# Side-chain variants of a minibinder against a Bacteroidota HNH nuclease domain-containing protein

A surface rich in carboxylates is costly to cover, because a binder must compensate for the water it strips from them. The site considered here, on an HNH nuclease domain-containing protein from Bacteroidota, posed this problem: its aspartates lay interspersed with lysines and small nonpolar patches. All structures and effects described were computed predictions, and no binding was measured.

Target sequence: MRRVLKNEDSEIIKTNLGYIEGNSNNNLKISKILYKEQKGFCAYTEEYLGRADARDIEHFDPTLKGTKDDSYSNWFLVKHQWNKEKSTKWEDFQPVLHPTNDNFDDRIVYDDGDYHVSDLDDQEAINLVKLLKLDDIILADERKKYIKRKAKELSIYGESAEVFFKVLIDDDIKQISYLRAIDQEFDIDIRSLLPDLE

Starting binder sequence: MRELFREFFRELFKIFRRFFRFIFWQVRFLFEFLDSLRRPEEFDPKHLRELFEYAGFRLGVGGLRIIRDFFEDLRDAFREYRRKLQ

Co-folded model of the target and the binder:
């Protein structure tokens, strides 16, 4: 997980879209805009959201859902299964670091497939790690295995990491996962290589 | 031959760097925990309990993962080096 950017020029803000529970057409418009802004990747796991994936609108603060305080900054596109665990534990892990925080990437550190806090006095960051299970061992192992596999493929390919990942994106974007891990392990800016979605 | 030695030591450097980076974080977390105990006027029992649970998880299950990966990565680097010499 890395800092999620919100744009003041977002189509959601320009068209004054609000989340309306039970209005699938309105919520589908929001979901499509979030998908484009996130370049097709889950906000929490950075896995690619394919056509078969559930694309739930995540209300980061679930207590805001259905209230006047619910807004664009509270909405993220994520995989389905994250919604279930978070909603039952929200109050147990307050205060929590917001995904859009300017210092997010300095407060939640990626290291060798794992995520941990930068500072044990950072209660908001610890609470986010616990709430979203960012330190899940199974996911950490999957990220490390993915990086190891890509490192071997890169060494055989014989080009720069930037060229290699651009070729993968152009071939099949589903081959790309764990965006922050790629950037930190291969020293590239993969977000700059991702195509703009229409 | 010379290029094979450089490649092998480069891989070893990466493996040891990751392992010592893990050790560095554990030592830092230990010092931060001890420092919290030495500040009685800033003592927050809820915060200290959460730190203990978080640090204990990272030393336990997380630590075993890092130790396993370190030895597996060493084994794989040595096997690859021997394979290329043949």
């Amino acid at each position: 997980m890395r800092r999620v950017l919100k744009n003041e020029d977002s189509e959601i803000i320009k068209t004054n879209l609000g989340y309306i529970e039970g209005n699938s057409n309105n919520n589908l418009k929001i979901s499509k805009i979030l998908y484009k802004e996130q370049k097709g990747f889950c906000a929490y796991t950075e896995e690619y959201l394919g056509r078969a994936d559930a694309r739930d609108i995540e209300h980061f603060d679930p207590t805001l859902k259905g209230t006047k305080d619910d807004s664009y900054s509270n909405w993220f596109l994520v995989k389905h299964q994250w919604n279930k665990e978070k909603s039952t534990k929200w109050e147990d892990f307050q205060p929590v670091l917001h995904p859009t925080n300017d210092n997010f990437d300095d407060r939640i550190v990626y290291d060798d497939g794992d995520y941990h806090v930068s500072d044990l006095d950072d209660q908001e960051a610890i609470n986010l790690v616990k709430l979203l299970k960012l330190d899940d061992i199974i996911l950490a192992d999957e990220r490390k295995k993915y990086i190891k596999r890509k490192a071997k493929e890169l060494s055989i390919y014989g080009e720069s990491a930037e060229v290699f990942f651009k070729v993968l994106i152009d071939d099949d974007i589903k081959q790309i996962s764990y965006l922050r891990a790629i950037d930190q392990e291969f020293d590239i800016d993969i977000r700059s290589l991702l195509p703009d979605l229409e | 031959m010379r290029e094979l030695f450089r490649e092998f030591f480069r891989e070893l450097f990466k493996i040891f760097r990751r392992f010592f980076r893990f050790i560095f974080w554990q030592v830092r977390f230990l010092f931060e925990f001890l420092d919290s105990l030495r500040r009685p006027e800033e003592f927050d029992p809820k915060h200290l309990r959460e730190l203990f649970e978080y640090a204990g998880f990272r030393l336990g299950v997380g630590g075993l993962r890092i130790i396993r990966d370190f030895f597996e990565d060493l084994r794989d680097a040595f096997r690859e080096y021997r394979r290329k010499l043949q």

The 86-residue binder faced the target with two helices. Each mutant was made from, and compared with, the best design up to that point, termed the reference.

## F29M/F57Y

Binder F29, in helix 1, rested on target L120, and F57, in helix 2, lay against target D135 and I137. Our calculations indicated that F29M/F57Y was roughly neutral toward complex formation, and the starting design remained the reference. M29 still touched L120, while Y57 hydrogen-bonded to the backbone of D135 and I137. Both replacements plausibly preserved enough bulk, although opposing effects could have cancelled.

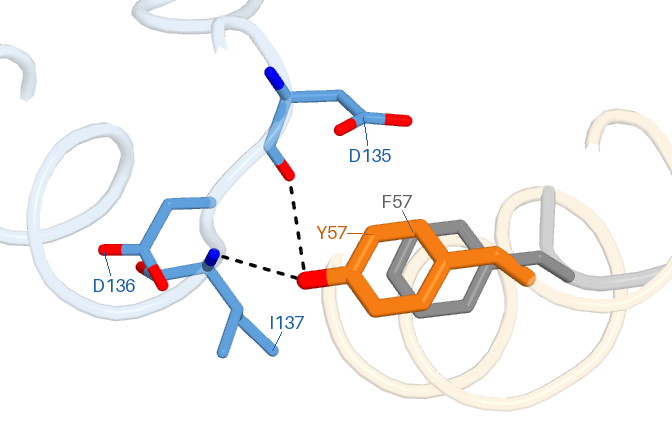
F57Y near target D135, D136 and I137, with the old side chain in gray, the new one in orange and target residues in blue. These views use one predicted model apiece and draw its polar contacts as dashes; the discussion ignores those that don't recur across predictions.

## R21Y

Binder R21, in helix 1, lay against target D111 and formed a salt bridge with it. The predicted grip of the R21Y variant on the target loosened, and the mutation was not kept. The mutant could not be placed reliably, but loss of the charge pair was a likely cause.

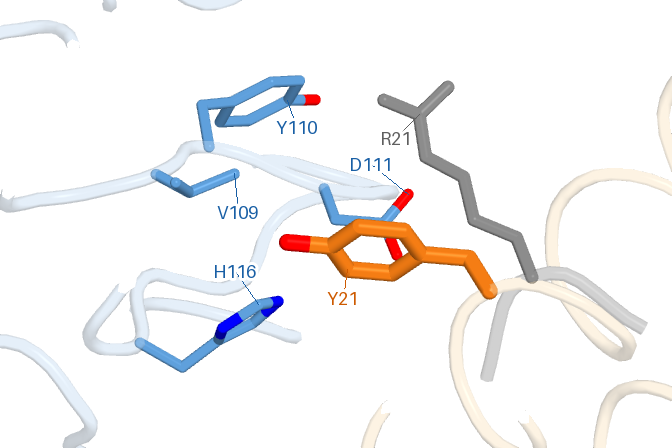
R21Y superimposed on the earlier design's pose, with target V109, Y110, D111 and H116.

## R21H

R21H put an imidazole in place of the same arginine that paired with target D111. This binder was expected to bind less avidly than the reference and was set aside. Its orientation was also uncertain. Histidine is short and mostly uncharged at neutral pH, so both results suggested that D111 favored a long, cationic partner.

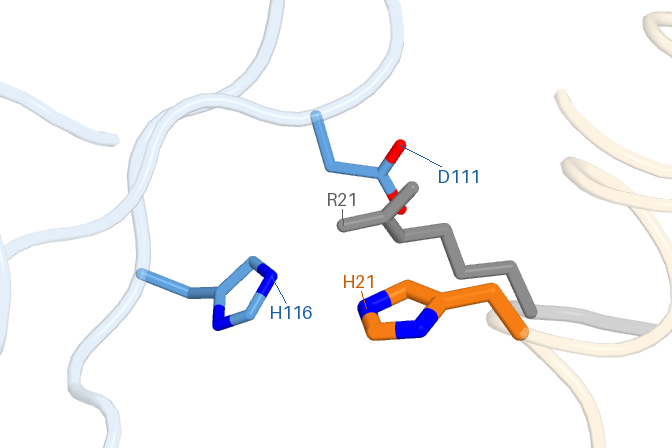
R21H with target D111 and H116.

## E50P

Binder E50, early in helix 2, hydrogen-bonded to target Q123. With E50P, predicted binding improved, and this mutant became the reference. P50 lay against target F93 and N127, and binder Y54 gained contacts with target V129 and K130. Exchanging a carboxylate for a nonpolar ring probably suited a patch where aromatic F93 adjoined acidic residues.

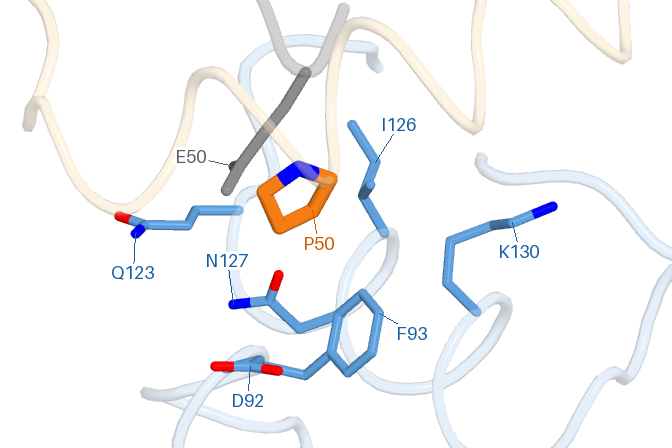
E50P with target D92, F93, Q123, I126, N127 and K130.

## H47L/F57R

In helix 2, binder H47 touched target Q123, and F57 covered target D135 and I137. Our calculations indicated that H47L/F57R strongly disfavored complex formation, and the pair was dropped. No dependable arrangement of the complex emerged. Losing a polar group at position 47 or an aromatic face at 57 might have been responsible, but the two effects were not separated.

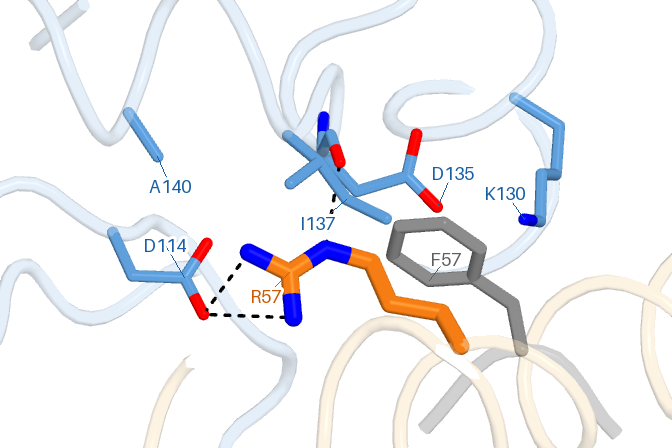
F57R with target D114, K130, D135, I137 and A140.

## Y54E

Binder Y54, in helix 2, nestled among target H116, V117, L120, I126, V129 and K130 and hydrogen-bonded to the V117 backbone. The modelled grip of the Y54E variant loosened, so tyrosine was retained. E54 formed a salt bridge with K130 but sat near the like charge of target D135, and binder R58 lost its bridge to target D114. The new ion pair apparently could not replace the ring's nonpolar packing and backbone hydrogen bond.

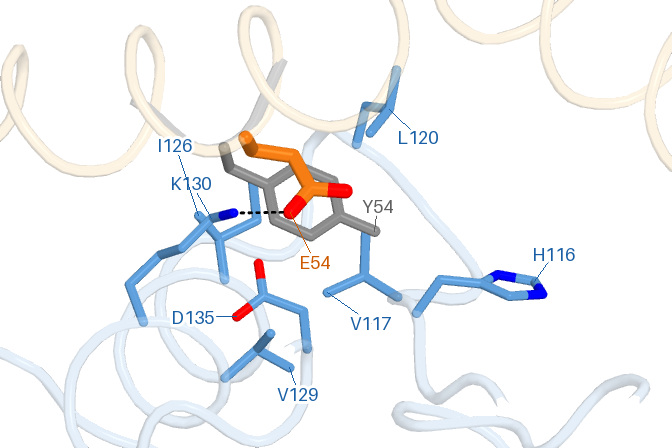
Y54E with target H116, V117, L120, I126, V129, K130 and D135.

## R65N

Binder R65, in helix 2, stretched across target I137 and A140 and paired with target D141. The binder with R65N was predicted to bind far less avidly than the reference, which stayed unchanged. No trustworthy binding mode was obtained. Short, neutral asparagine presumably supplied neither the charge for D141 nor the reach to cover its nonpolar neighbors.

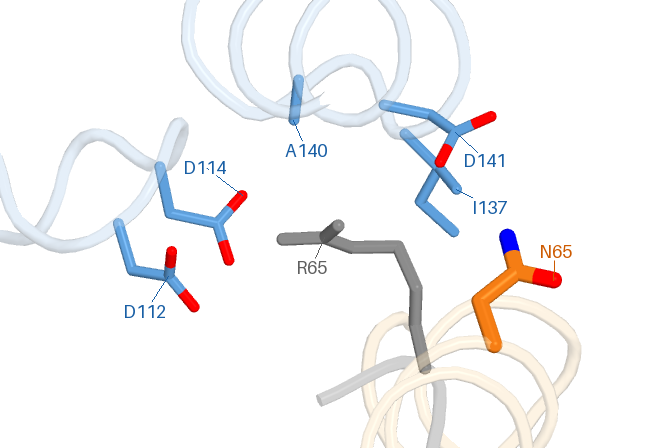
R65N with target D112, D114, I137, A140 and D141.

## F29N

F29N replaced the helix 1 ring that rested on target L120 with a small amide. Computed binding weakened, and phenylalanine was kept. N29 made no persistent contact with the target, and the binder adopted a different pose. Together with the tolerance of methionine in F29M/F57Y, this suggested that L120 needed a hydrophobic partner, though not necessarily an aromatic one.

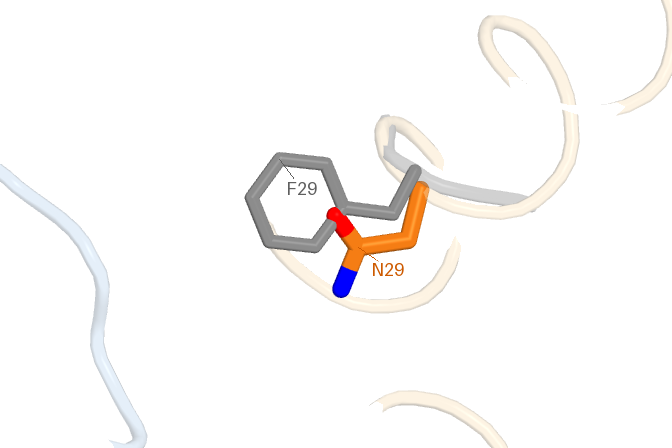
F29N with the old binder superimposed on the new pose and no target residue near enough to draw.

## Y54M

Y54M placed a flexible thioether where the binder's tyrosine had bonded to the target V117 backbone and contacted the patch around L120 and I126. Our calculations indicated that it strongly disfavored complex formation, and it was not adopted. The mutant's placement was too uncertain to assign contacts. Hydrophobicity alone seemed insufficient here, as methionine, like glutamate, lacked the rigid ring and its hydroxyl.

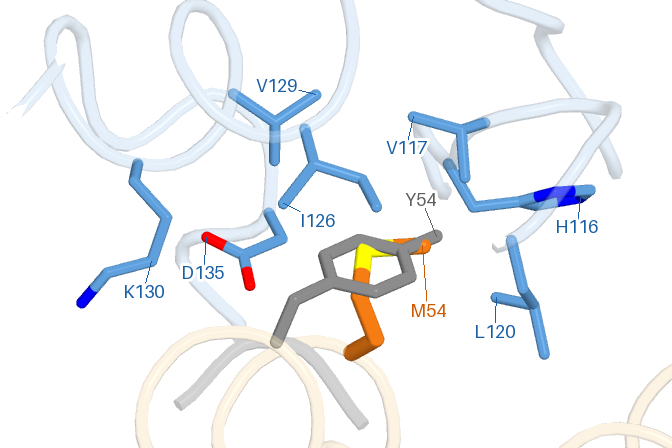
Y54M with target H116, V117, L120, I126, V129, K130 and D135.

## R65Y

R65Y substituted a phenol for the binder arginine that contacted target I137, A140 and D141. The variant's predicted grip loosened, and arginine stayed. Y65 touched I137 but had no salt bridge to D141. That remaining packing might explain why the penalty was smaller than for asparagine, while both mutants pointed to a need for positive charge.

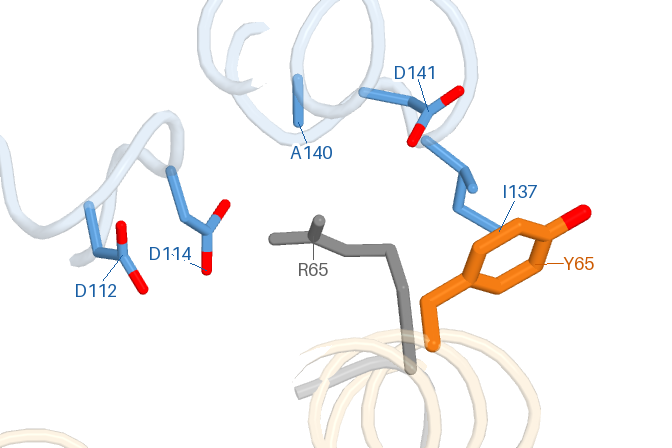
R65Y with target D112, D114, I137, A140 and D141.

## D69Y/D73E

Further along helix 2, binder D69 paired with target K144, and D73 with target K144 and K148, although they also lay near target D141 and D112, respectively. The binder with D69Y/D73E was expected to bind much less avidly than the reference and was discarded. Its position on the target was unresolved. D69Y removed a charge and added bulk, whereas D73E lengthened an acidic side chain; either might have disturbed the pairing with the lysines.

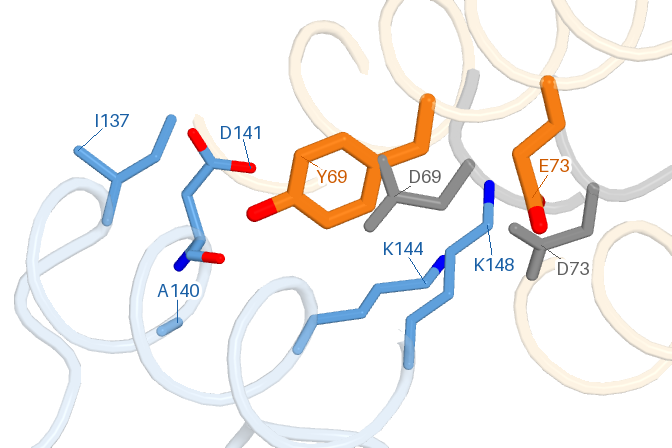
D69Y/D73E with target I137, A140, D141, K144 and K148.

## P50R

Binder P50, carried forward from E50P, contacted target F93 and N127. With P50R, modelled binding improved, and the mutant became the reference. R50 lay along target F93, I126 and K130 and hydrogen-bonded to the backbone of target D92. Binder K46 also gained contact with D92 and hydrogen bonds to the backbone of target E91 and Q94. Arginine probably offered nonpolar contact, as proline had, while adding a cationic hydrogen-bond donor beside an acidic stretch.

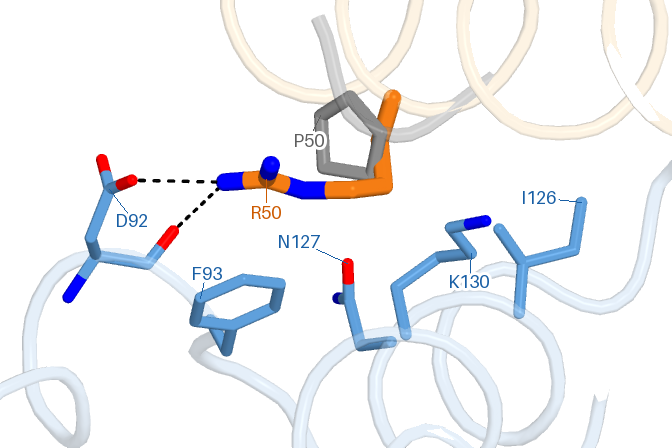
P50R with target D92, F93, I126, N127 and K130.

## F22R/H47Q

Binder F22, in helix 1, had no lasting contact with the target, while H47 touched target Q123. Our calculations indicated that F22R/H47Q strongly favored complex formation, and both mutations entered the reference. R22 formed salt bridges with target D112 and D114, despite the nearby positive charge of target K144. Q47 kept the Q123 contact and hydrogen-bonded to target N127 and the Q94 backbone, which binder K46 released. Both residues thus gained polar partners and may have contributed, but neither mutation was tested alone.

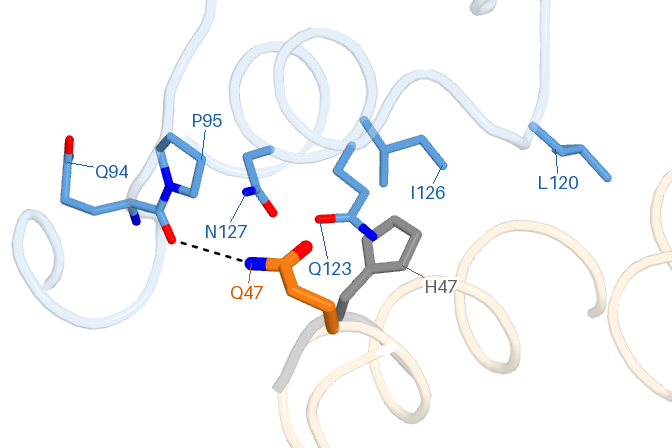
H47Q with target Q94, P95, L120, Q123, I126 and N127.

## D73Y

Binder D73 formed salt bridges with target K144 and K148. The computed grip of the D73Y variant neither tightened nor loosened appreciably, and the reference was unchanged. Y73 lay against both lysines and hydrogen-bonded to target D112, while binder D69 and E72 gained salt bridges to K144. These contacts plausibly offset the lost ion pairs.

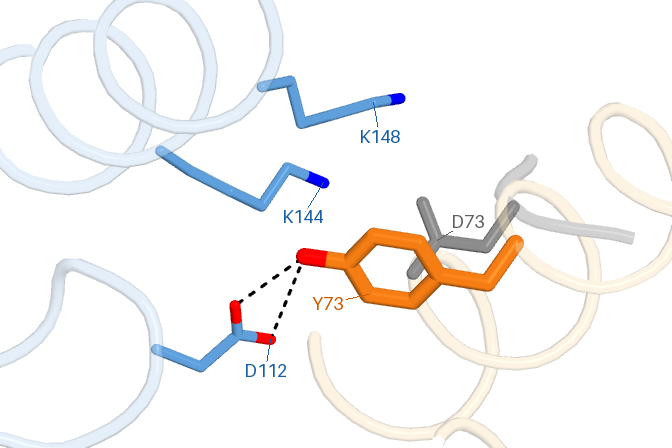
D73Y with target D112, K144 and K148.

## W25N

Binder W25, in helix 1, spread over target V109, H116 and S118. With W25N, predicted binding weakened, and tryptophan was retained. N25 only grazed target D111. Binder F29 lost contact with target H116 and V117, and R22 no longer lay against target D112. New polar contacts, including salt bridges from R21 to target D112 and from R50 to target D92, apparently did not make up for the indole's broad cover of the target strands.

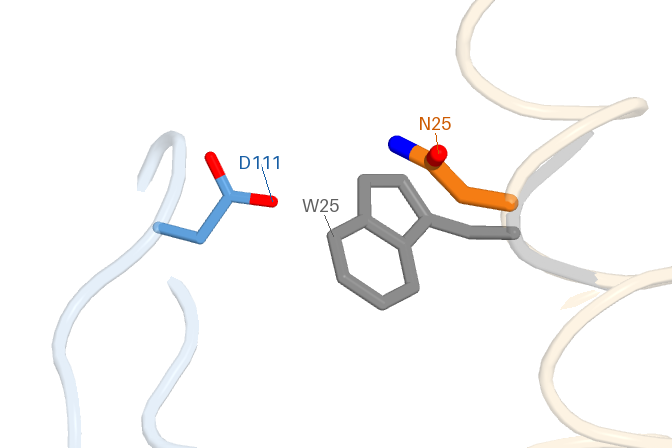
W25N near target D111, with the old binder superimposed on the new pose.

## The F22R/H47Q/E50R design

The best design in the series carried F22R/H47Q/E50R relative to the start. It was predicted to bind far better than the starting design, and its interface was modelled with confidence.

Final binder sequence: MRELFREFFRELFKIFRRFFRRIFWQVRFLFEFLDSLRRPEEFDPKQLRRLFEYAGFRLGVGGLRIIRDFFEDLRDAFREYRRKLQ

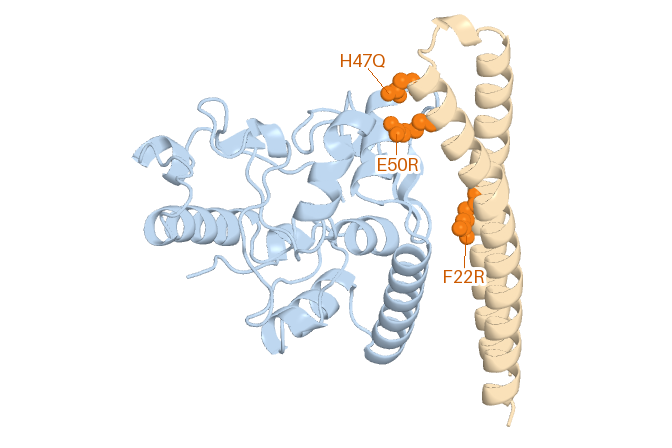
The whole final complex, with the target in pale blue, the binder in pale orange and the side chains that differ from the start as orange spheres.

## What the target favored

The predictions favored large side chains over the target's strands and the nonpolar patch around L120: tyrosine at binder position 54, tryptophan at 25 and a hydrophobic residue at 29. Around this center, they favored arginine at 21 and 65, facing target D111 and D141. At position 50, beside target D92 and F93, arginine ranked above proline, and proline above glutamate. Arginine at 22, reaching target D112 and D114, and glutamine at 47, reaching target Q94 and N127, were favored as a pair.

Tyrosine was tolerated at binder position 73, and at 57 alongside F29M, whereas H47L/F57R and D69Y/D73E were strongly disfavored as combinations. The predictions argued most clearly against neutral replacements for binder R21 and R65, small polar residues at 25 and 29, and exchanging the ring of Y54 for a flexible chain, whether charged or nonpolar.